The target is putative protein PTGES3L, from Boreoeutheria.

Target sequence: MERQPARTLWYDRPKYVFMEFCVEDSTDVSVLIEDHRVVFSCRNGDGVELYNEIEFYAKVNSKDSQDKRSGRSITCFVRKWKEKVAWPRLTKEDIKPVWLSVDFDNWRDWEGDDEVELAQVEHYAEDDSDS

Starting binder sequence: SKEKKIDRILKYIKSMIYFNISELMKKLKSEDKKERYEKVMKVLYELIEQYLDQFLEYAKKKGIDLDIAIYKFNKEMIGLIKLFEKKLKQ

Folding the sequences together gives this model.
Amino acid sequence: MERQPARTLWYDRPKYVFMEFCVEDSTDVSVLIEDHRVVFSCRNGDGVELYNEIEFYAKVNSKDSQDKRSGRSITCFVRKWKEKVAWPRLTKEDIKPVWLSVDFDNWRDWEGDDEVELAQVEHYAEDDSDS
Amino acid sequence: SKEKKIDRILKYIKSMIYFNISELMKKLKSEDKKERYEKVMKVLYELIEQYLDQFLEYAKKKGIDLDIAIYKFNKEMIGLIKLFEKKLKQ
Repeated sequence: MERQPARTLWYDRPKYVFMEFCVEDSTDVSVLIEDHRVVFSCRNGDGVELYNEIEFYAKVNSKDSQDKRSGRSITCFVRKWKEKVAWPRLTKEDIKPVWLSVDFDNWRDWEGDDEVELAQVEHYAEDDSDS
Repeated sequence: SKEKKIDRILKYIKSMIYFNISELMKKLKSEDKKERYEKVMKVLYELIEQYLDQFLEYAKKKGIDLDIAIYKFNKEMIGLIKLFEKKLKQ
């Protein structure tokens, strides 16, 4: 209610979803990764409580997932339950939170079998040579 | 090269907006036609604005000309806007 979300970056790979909670000088860090969500909380350098609850787009394997403090942030390595399926968003809900961004520095394209099939099926008239 | 990656990022952004707005449209299929249009277009413009900010932050970090980045981004988003306006008309 009064807690603010931390700025969060993400990208995916065939086996993992990578997340970064961008908080410098954090204390009281808590990361709970569950099969369908992650809950993050901490206190930043100004004493402000930060809190994020993110329901994942798809099921993950929480037992094979981990978090690490890296530099001035907290990084999560979230193991996908279904490998090689690209996530069109981090969240189950289709409304994108303003604090959530793709980590374009670490992002790169890759192809999953299902993503290729979905792209071809969803192709519409707008595809009339528009590239 | 970094210009080639920025074009792939832009294509990725376009795909993400397309997928998420298409899902929203399905969710709102039973709503009043005018209300559906207004809700979908509002979310579409909000997503475009958010991605523009993130895209320009990346371009600035990589030393890419912001005028060029803005032009490329807007060109792709105009296409998406036209596409969804057409779909919402039926």

Every structure here, and every verdict on whether a change strengthens, weakens or maintains binding, comes from computation rather than measurement.

The p.Ile9Met variant's affinity for the target is estimated to be far lower than that of the starting design. Ile9, in the binder's first helix, packs against the target's Phe104 and Trp107, and with methionine there the binder cannot be reliably placed. Both side chains are hydrophobic, so the likely issue is shape: compact, branched isoleucine may fit these rings better than a long, flexible chain.

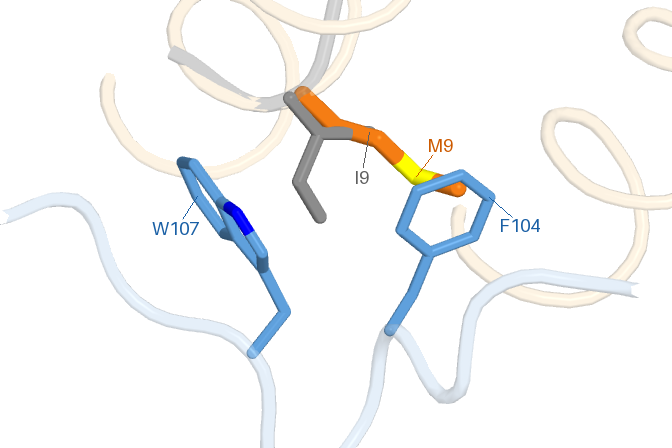
p.Ile9Met laid onto the earlier pose beside target Phe104 and Trp107, with the old side chain gray, the new one orange and target residues blue. Dashes in these pictures mark polar contacts in a single prediction; only those that persist from model to model count as bonds in the text.

Introduce p.Tyr51Asp and you get a steep decline in predicted binding. Tyr51, in the second helix, only grazes target Lys96, yet the variant has no convincing bound arrangement. So light a contact does not explain the loss. Perhaps the ring supports the binder's own packing, which a short, charged side chain would do poorly.

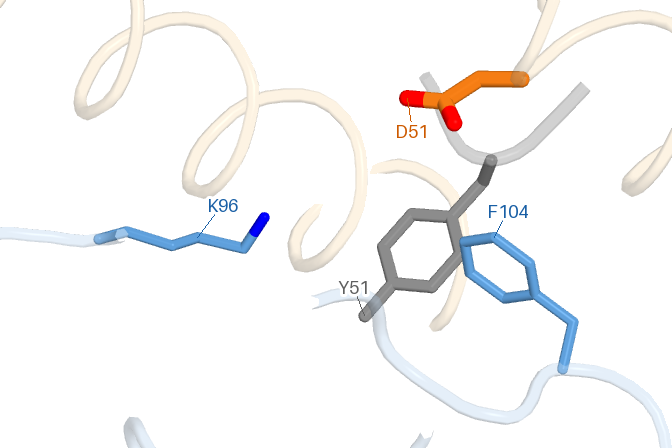
p.Tyr51Asp with target Lys96 and Phe104.

With p.Lys62Glu, modelled binding is greatly diminished. Lys62, also in the second helix, forms a salt bridge with target Asp105, whereas the glutamate variant finds no dependable position. Reversing the charge probably turns attraction to this acidic loop into repulsion.

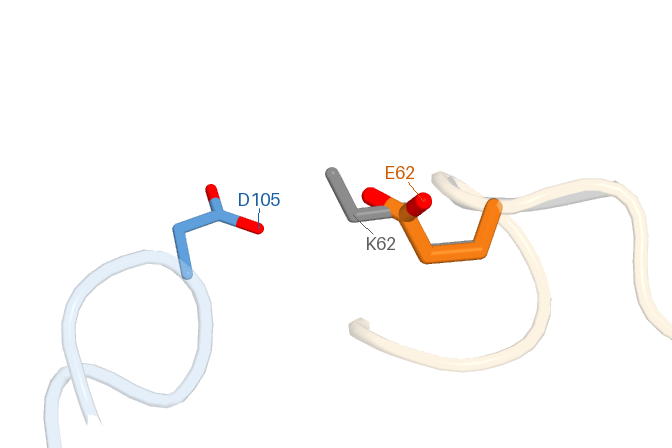
p.Lys62Glu laid onto the earlier pose, with target Asp105.

For p.Phe19Val, predicted binding moves upward. Phenylalanine and valine both pack against target Pro88 from the first helix, but the binder shifts on the target. The smaller side chain may let the helix settle more comfortably against this loop, though the retained contact alone cannot tell us. This variant becomes the running best.

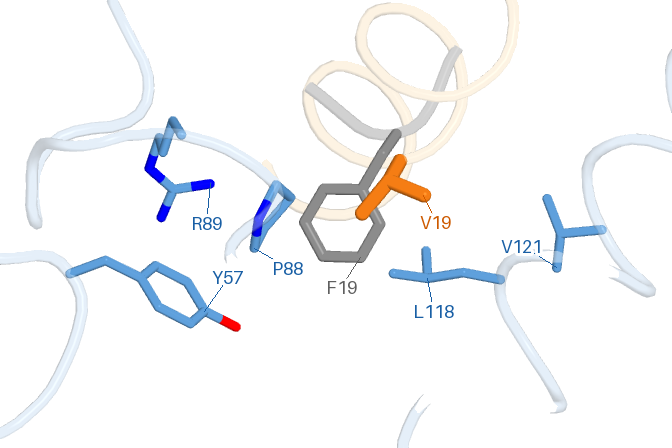
p.Phe19Val with target Tyr57, Pro88, Arg89, Leu118 and Val121.

Bearing the p.Met16Ser substitution, the binder is expected to bind much less strongly than the running best. Met16, in the first helix, packs against target Trp10 and Pro88. Serine trades that packing for a hydrogen bond to the Pro88 backbone, and binder Lys27 gains a salt bridge with target Glu93. These polar gains apparently cannot repay the loss of a substantial hydrophobic side chain.

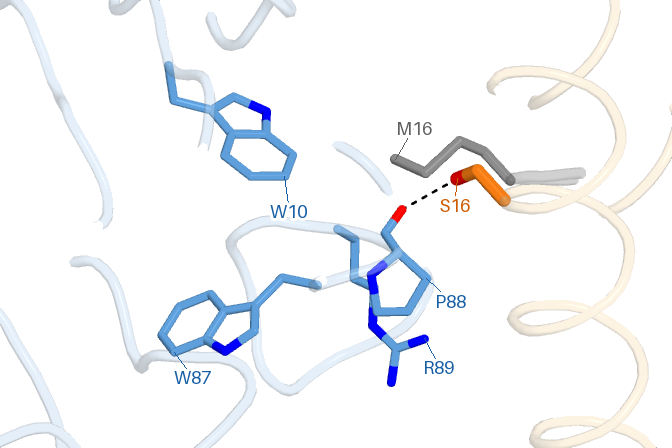
p.Met16Ser with target Trp10, Trp87, Pro88 and Arg89.

The affinity of the p.Gln54Glu variant is estimated to be higher than that of the running best. Gln54, in the second helix, packs against target Ser101 and hydrogen-bonds to it. Glutamate keeps the packing, hydrogen-bonds to the backbone of target Val102 instead, and adds a salt bridge with target Lys96. Binder Gln50 meanwhile goes from hydrogen-bonding with Lys96 to packing against it. Adding a complementary charge with the same reach plausibly accounts for the gain, and Glu54 is carried forward.

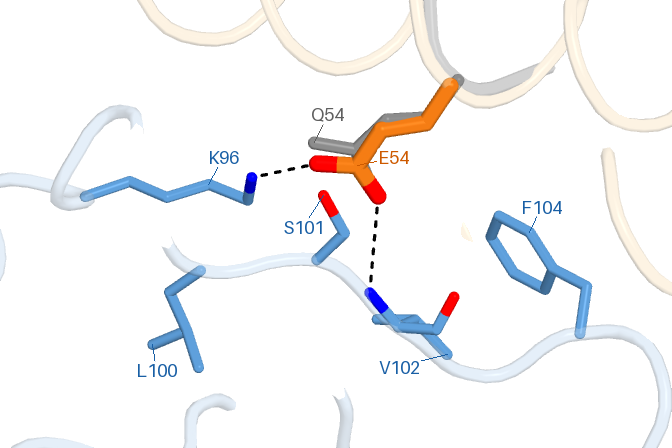
p.Gln54Glu with target Lys96, Leu100, Ser101, Val102 and Phe104.

Make the p.Glu57Asp substitution and there is no appreciable shift in predicted binding. Glu57, in the second helix, forms a salt bridge with target Arg7, while the shorter aspartate holds no lasting contact with the target. That bridge seems to contribute little, and the running best keeps its glutamate.

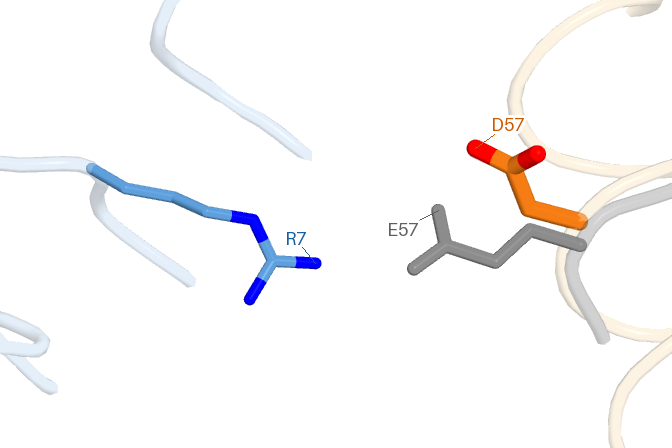
p.Glu57Asp with target Arg7.

In the p.Glu57Ala variant, computed binding is likewise preserved. Alanine gives up both the bridge to target Arg7 and the negative charge, so even a general electrostatic attraction appears dispensable here. Exposed salt bridges often gain little over contact with water. Glu57 again stays.

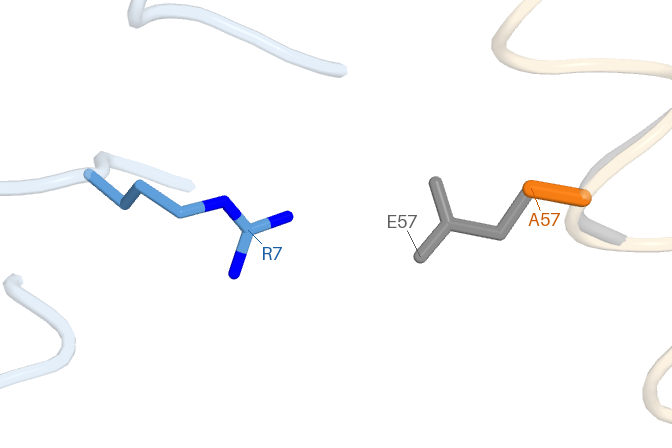
p.Glu57Ala with target Arg7.

With p.Glu76Leu, predicted binding stays level. Position 76 lies in the binder's third helix, where neither glutamate nor leucine steadily engages the target. Binder Tyr58 picks up packing against target Asp105, with no evident benefit, and the substitution is not retained.

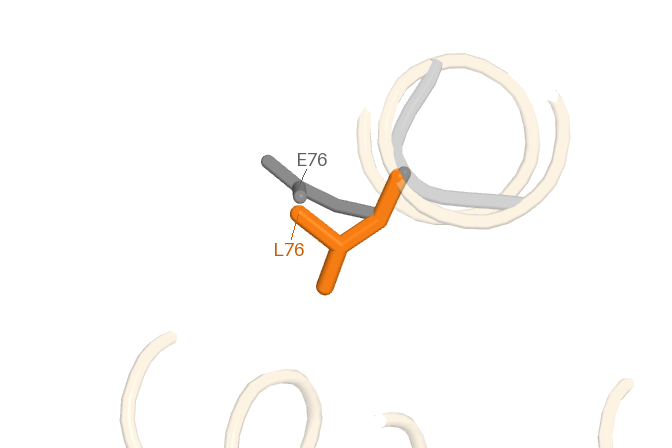
p.Glu76Leu, with the old binder laid onto the new pose and no target residue near enough to draw.

Carrying p.Val43Leu, the binder is predicted to bind the target more strongly. Val43, in the second helix, only just reaches target Asp94, whereas leucine packs against it. The extra length probably closes a gap beside this loop, and leucine also suits a helix better than valine does. Leu43 joins the running best.

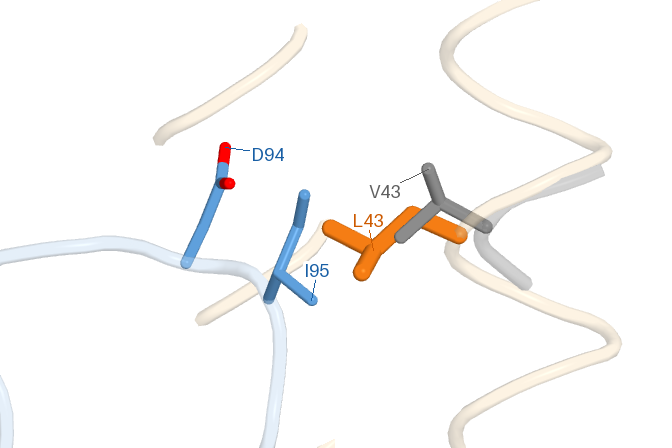
p.Val43Leu with target Asp94 and Ile95.

The p.Val19Leu + p.Leu24Asn + p.Tyr51Glu + p.Lys61Arg variant has an estimated affinity far below that of the running best. Beforehand, binder Val19 packs on target Pro88, Leu24 brushes Asp94, Tyr51 packs on Lys96, and Lys61 both packs and forms a salt bridge with Asp105. Afterwards, no trustworthy complex emerges. Replacing Tyr51 with an acid recalls p.Tyr51Asp and makes it a suspect, but the loss cannot be assigned to any one substitution. None is kept from this variant.

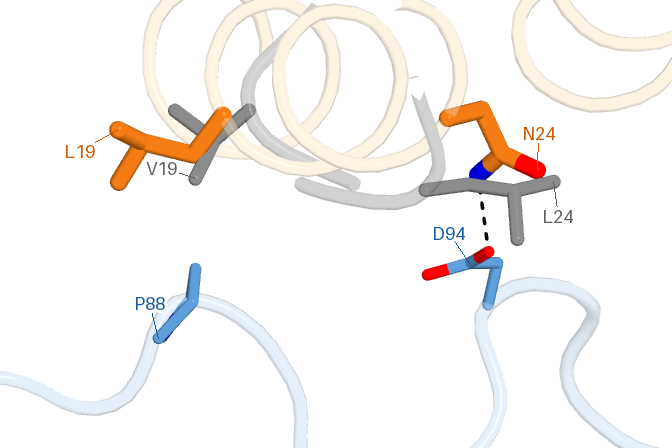
The p.Val19Leu and p.Leu24Asn substitutions with target Pro88 and Asp94.

Introduce p.Leu24Arg and modelled binding hardly moves. Where leucine in the first helix merely skims target Asp94, arginine forms a salt bridge with it, and binder Tyr58 gains packing on target Asp105. However, binder Lys5 loses its packing on target Trp107, and binder Arg8 its bridge to target Asp109. Gains at one end of the helix may be offset by losses at the other. The running best is unchanged.

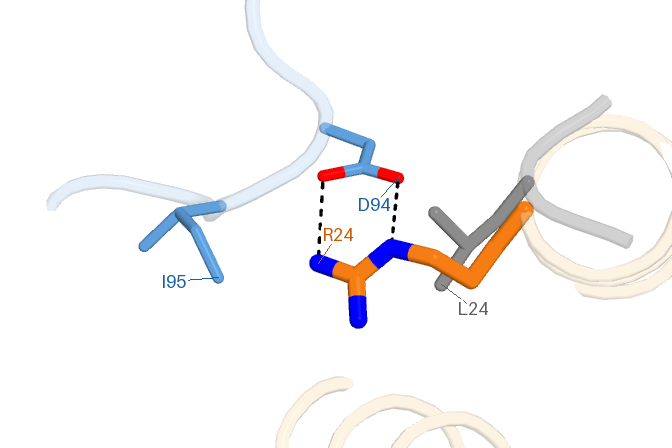
p.Leu24Arg with target Asp94 and Ile95.

With p.Ser15Thr, predicted binding is maintained. Neither serine nor threonine at this first-helix position makes a persistent target contact, so the added methyl group has little to act on. Binder Tyr12 gains packing against target Val102 without a clear advantage, and Ser15 stays.

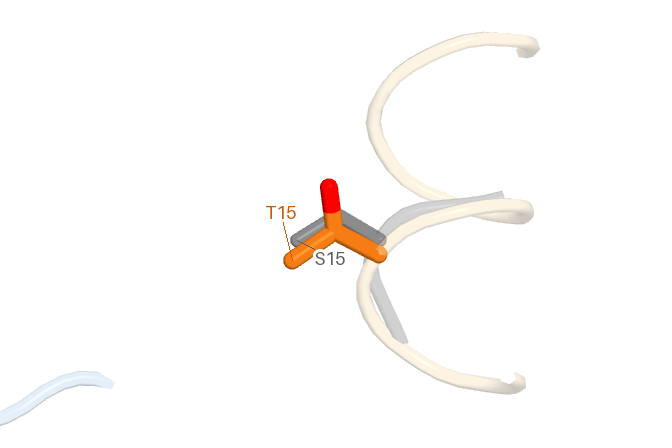
p.Ser15Thr, with no target residue near enough to draw.

For p.Lys5Arg + p.Asn20Thr + p.Leu24Arg + p.Lys61Arg, the computed change in binding is upward. In the first helix, Arg5 keeps the lysine's hydrogen bonds to the backbone of target Phe104 and Trp107, but loses the one to Asp105 and the packing on Trp107. Thr20 keeps the asparagine's hydrogen bond to target Arg89, gives up the one to the Pro88 backbone, and now packs against Arg89 and Asp94. Arg24 again turns a glancing contact with target Asp94 into a salt bridge. In the second helix, Arg61 retains the bridge to target Asp105 without the lysine's packing. Elsewhere, binder Met16 gains packing on target Val102, and binder Tyr58 on Asp105.

A closer fit around the target's Arg89 and Asp94 is a plausible explanation, but no single substitution can take the credit, and Arg24 alone made little difference. All four pass into the running best.

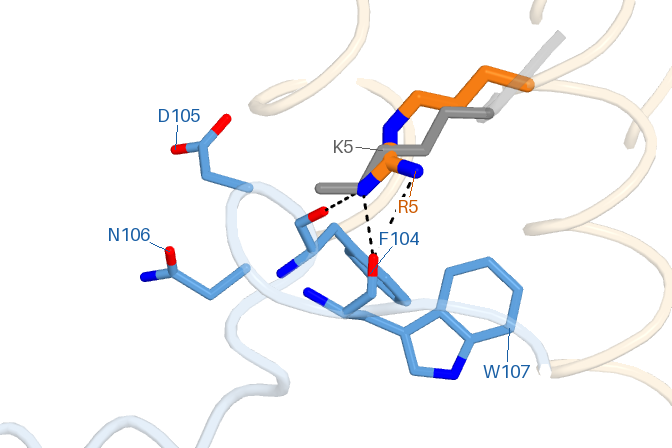
p.Lys5Arg, with the old binder laid onto the new pose, beside target Phe104, Asp105, Asn106 and Trp107.

Bearing p.Tyr18Ile, the binder is expected to bind with essentially unchanged strength. Tyr18 sits in the first helix without a stable target contact, and isoleucine makes none either. The ring seems unnecessary for recognition, but removing it brings no gain, so Tyr18 remains.

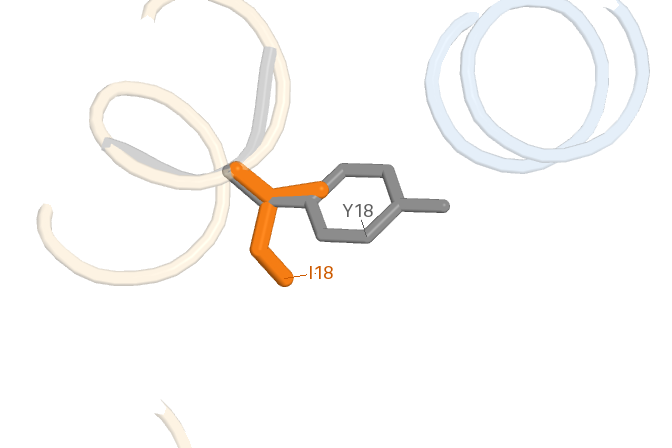
p.Tyr18Ile, with the old binder laid onto the new pose and no target residue near enough to draw.

The p.Lys14Arg variant's affinity is estimated to be close to that of the running best. This first-helix exchange conserves the positive charge, and neither side chain consistently meets the target, which fits the lack of effect. It is not carried forward.

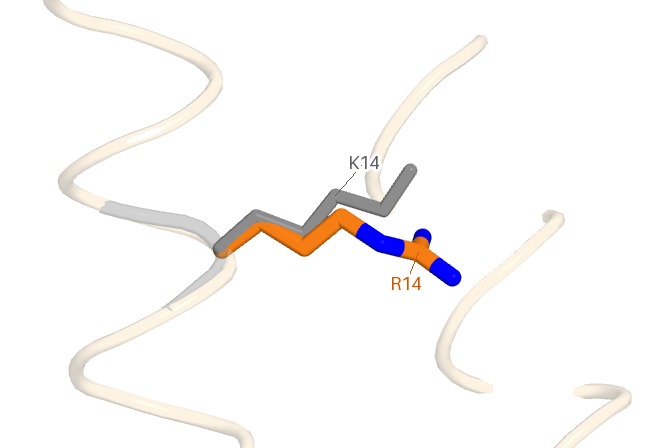
p.Lys14Arg, with the old binder laid onto the new pose and no target residue near enough to draw.

Put in p.Glu54Thr and what you get is a decline in predicted binding. Threonine packs against target Phe104, but forfeits the glutamate's salt bridge with Lys96, packing on Ser101 and hydrogen bond to the Val102 backbone. Together with the earlier glutamine comparison, this suggests that the position benefits from both reach and negative charge. Glu54 stays.

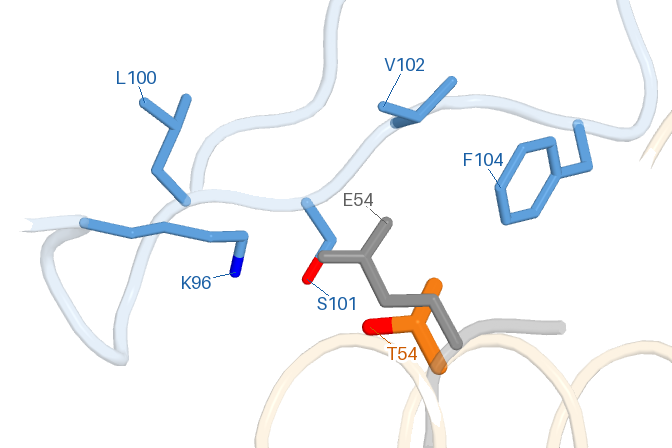
p.Glu54Thr with target Lys96, Leu100, Ser101, Val102 and Phe104.

With p.Arg24Ile, modelled binding is sharply diminished. Isoleucine packs against target Asp94 in place of the arginine's salt bridge, and binder Leu43 loses its own packing on that residue. Charge cannot be the whole story, since leucine and arginine performed alike here earlier. Isoleucine's branching near the backbone may disturb the local fit, or the bridge may matter more now that binder Thr20 also meets Asp94. Arg24 is retained.

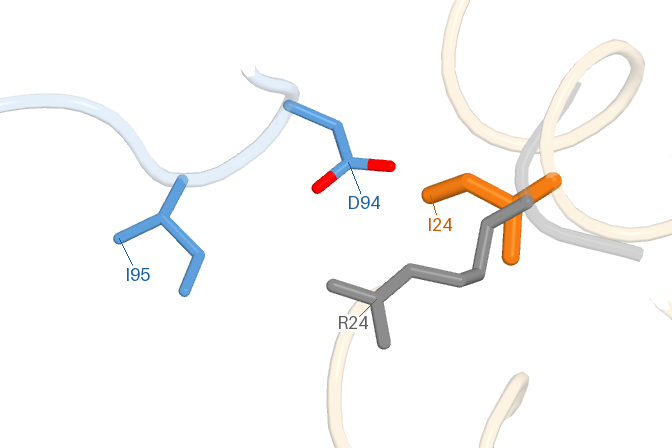
p.Arg24Ile with target Asp94 and Ile95.

The best design overall is therefore p.Lys5Arg + p.Phe19Val + p.Asn20Thr + p.Leu24Arg + p.Val43Leu + p.Gln54Glu + p.Lys61Arg. It is predicted to bind far better than the starting design, with a confidently modelled interface.

Final binder sequence: SKEKRIDRILKYIKSMIYVTISERMKKLKSEDKKERYEKVMKLLYELIEQYLDEFLEYAKRKGIDLDIAIYKFNKEMIGLIKLFEKKLKQ

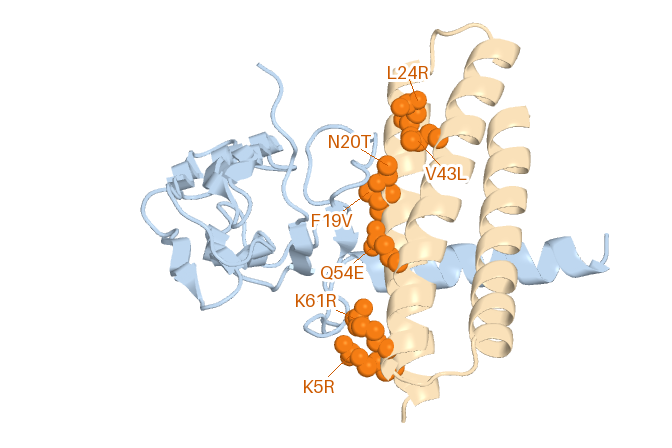
The final complex, with the target pale blue, the binder pale orange and side chains that differ from the start shown as orange spheres.

For this target, the predictions favor well-fitted hydrophobic side chains along the binder's first helix. Ile9, with the untested Tyr12 and Ile13, covers the target's Phe104 and Trp107 patch, and Met16 lies against target Pro88 and Val102. Beside Pro88, valine is preferred to phenylalanine at binder position 19. In the second helix, Leu43 supplies the reach to target Asp94, and Tyr51 is worth keeping beside target Lys96.

Around that packing, the predictions favor complementary charges: a long acidic side chain at binder position 54 for target Lys96 and the neighboring strand, and a basic one at 62 for target Asp105. Arg5, Thr20, Arg24 and Arg61 are supported as a set, with Arg24 facing target Asp94. Binder positions 14, 15, 18, 57 and 76 tolerate the substitutions tried but offer no predicted gain. The changes to avoid are methionine at 9, a small polar residue at 16, isoleucine at 24, threonine at 54, and an acid at 51 or 62.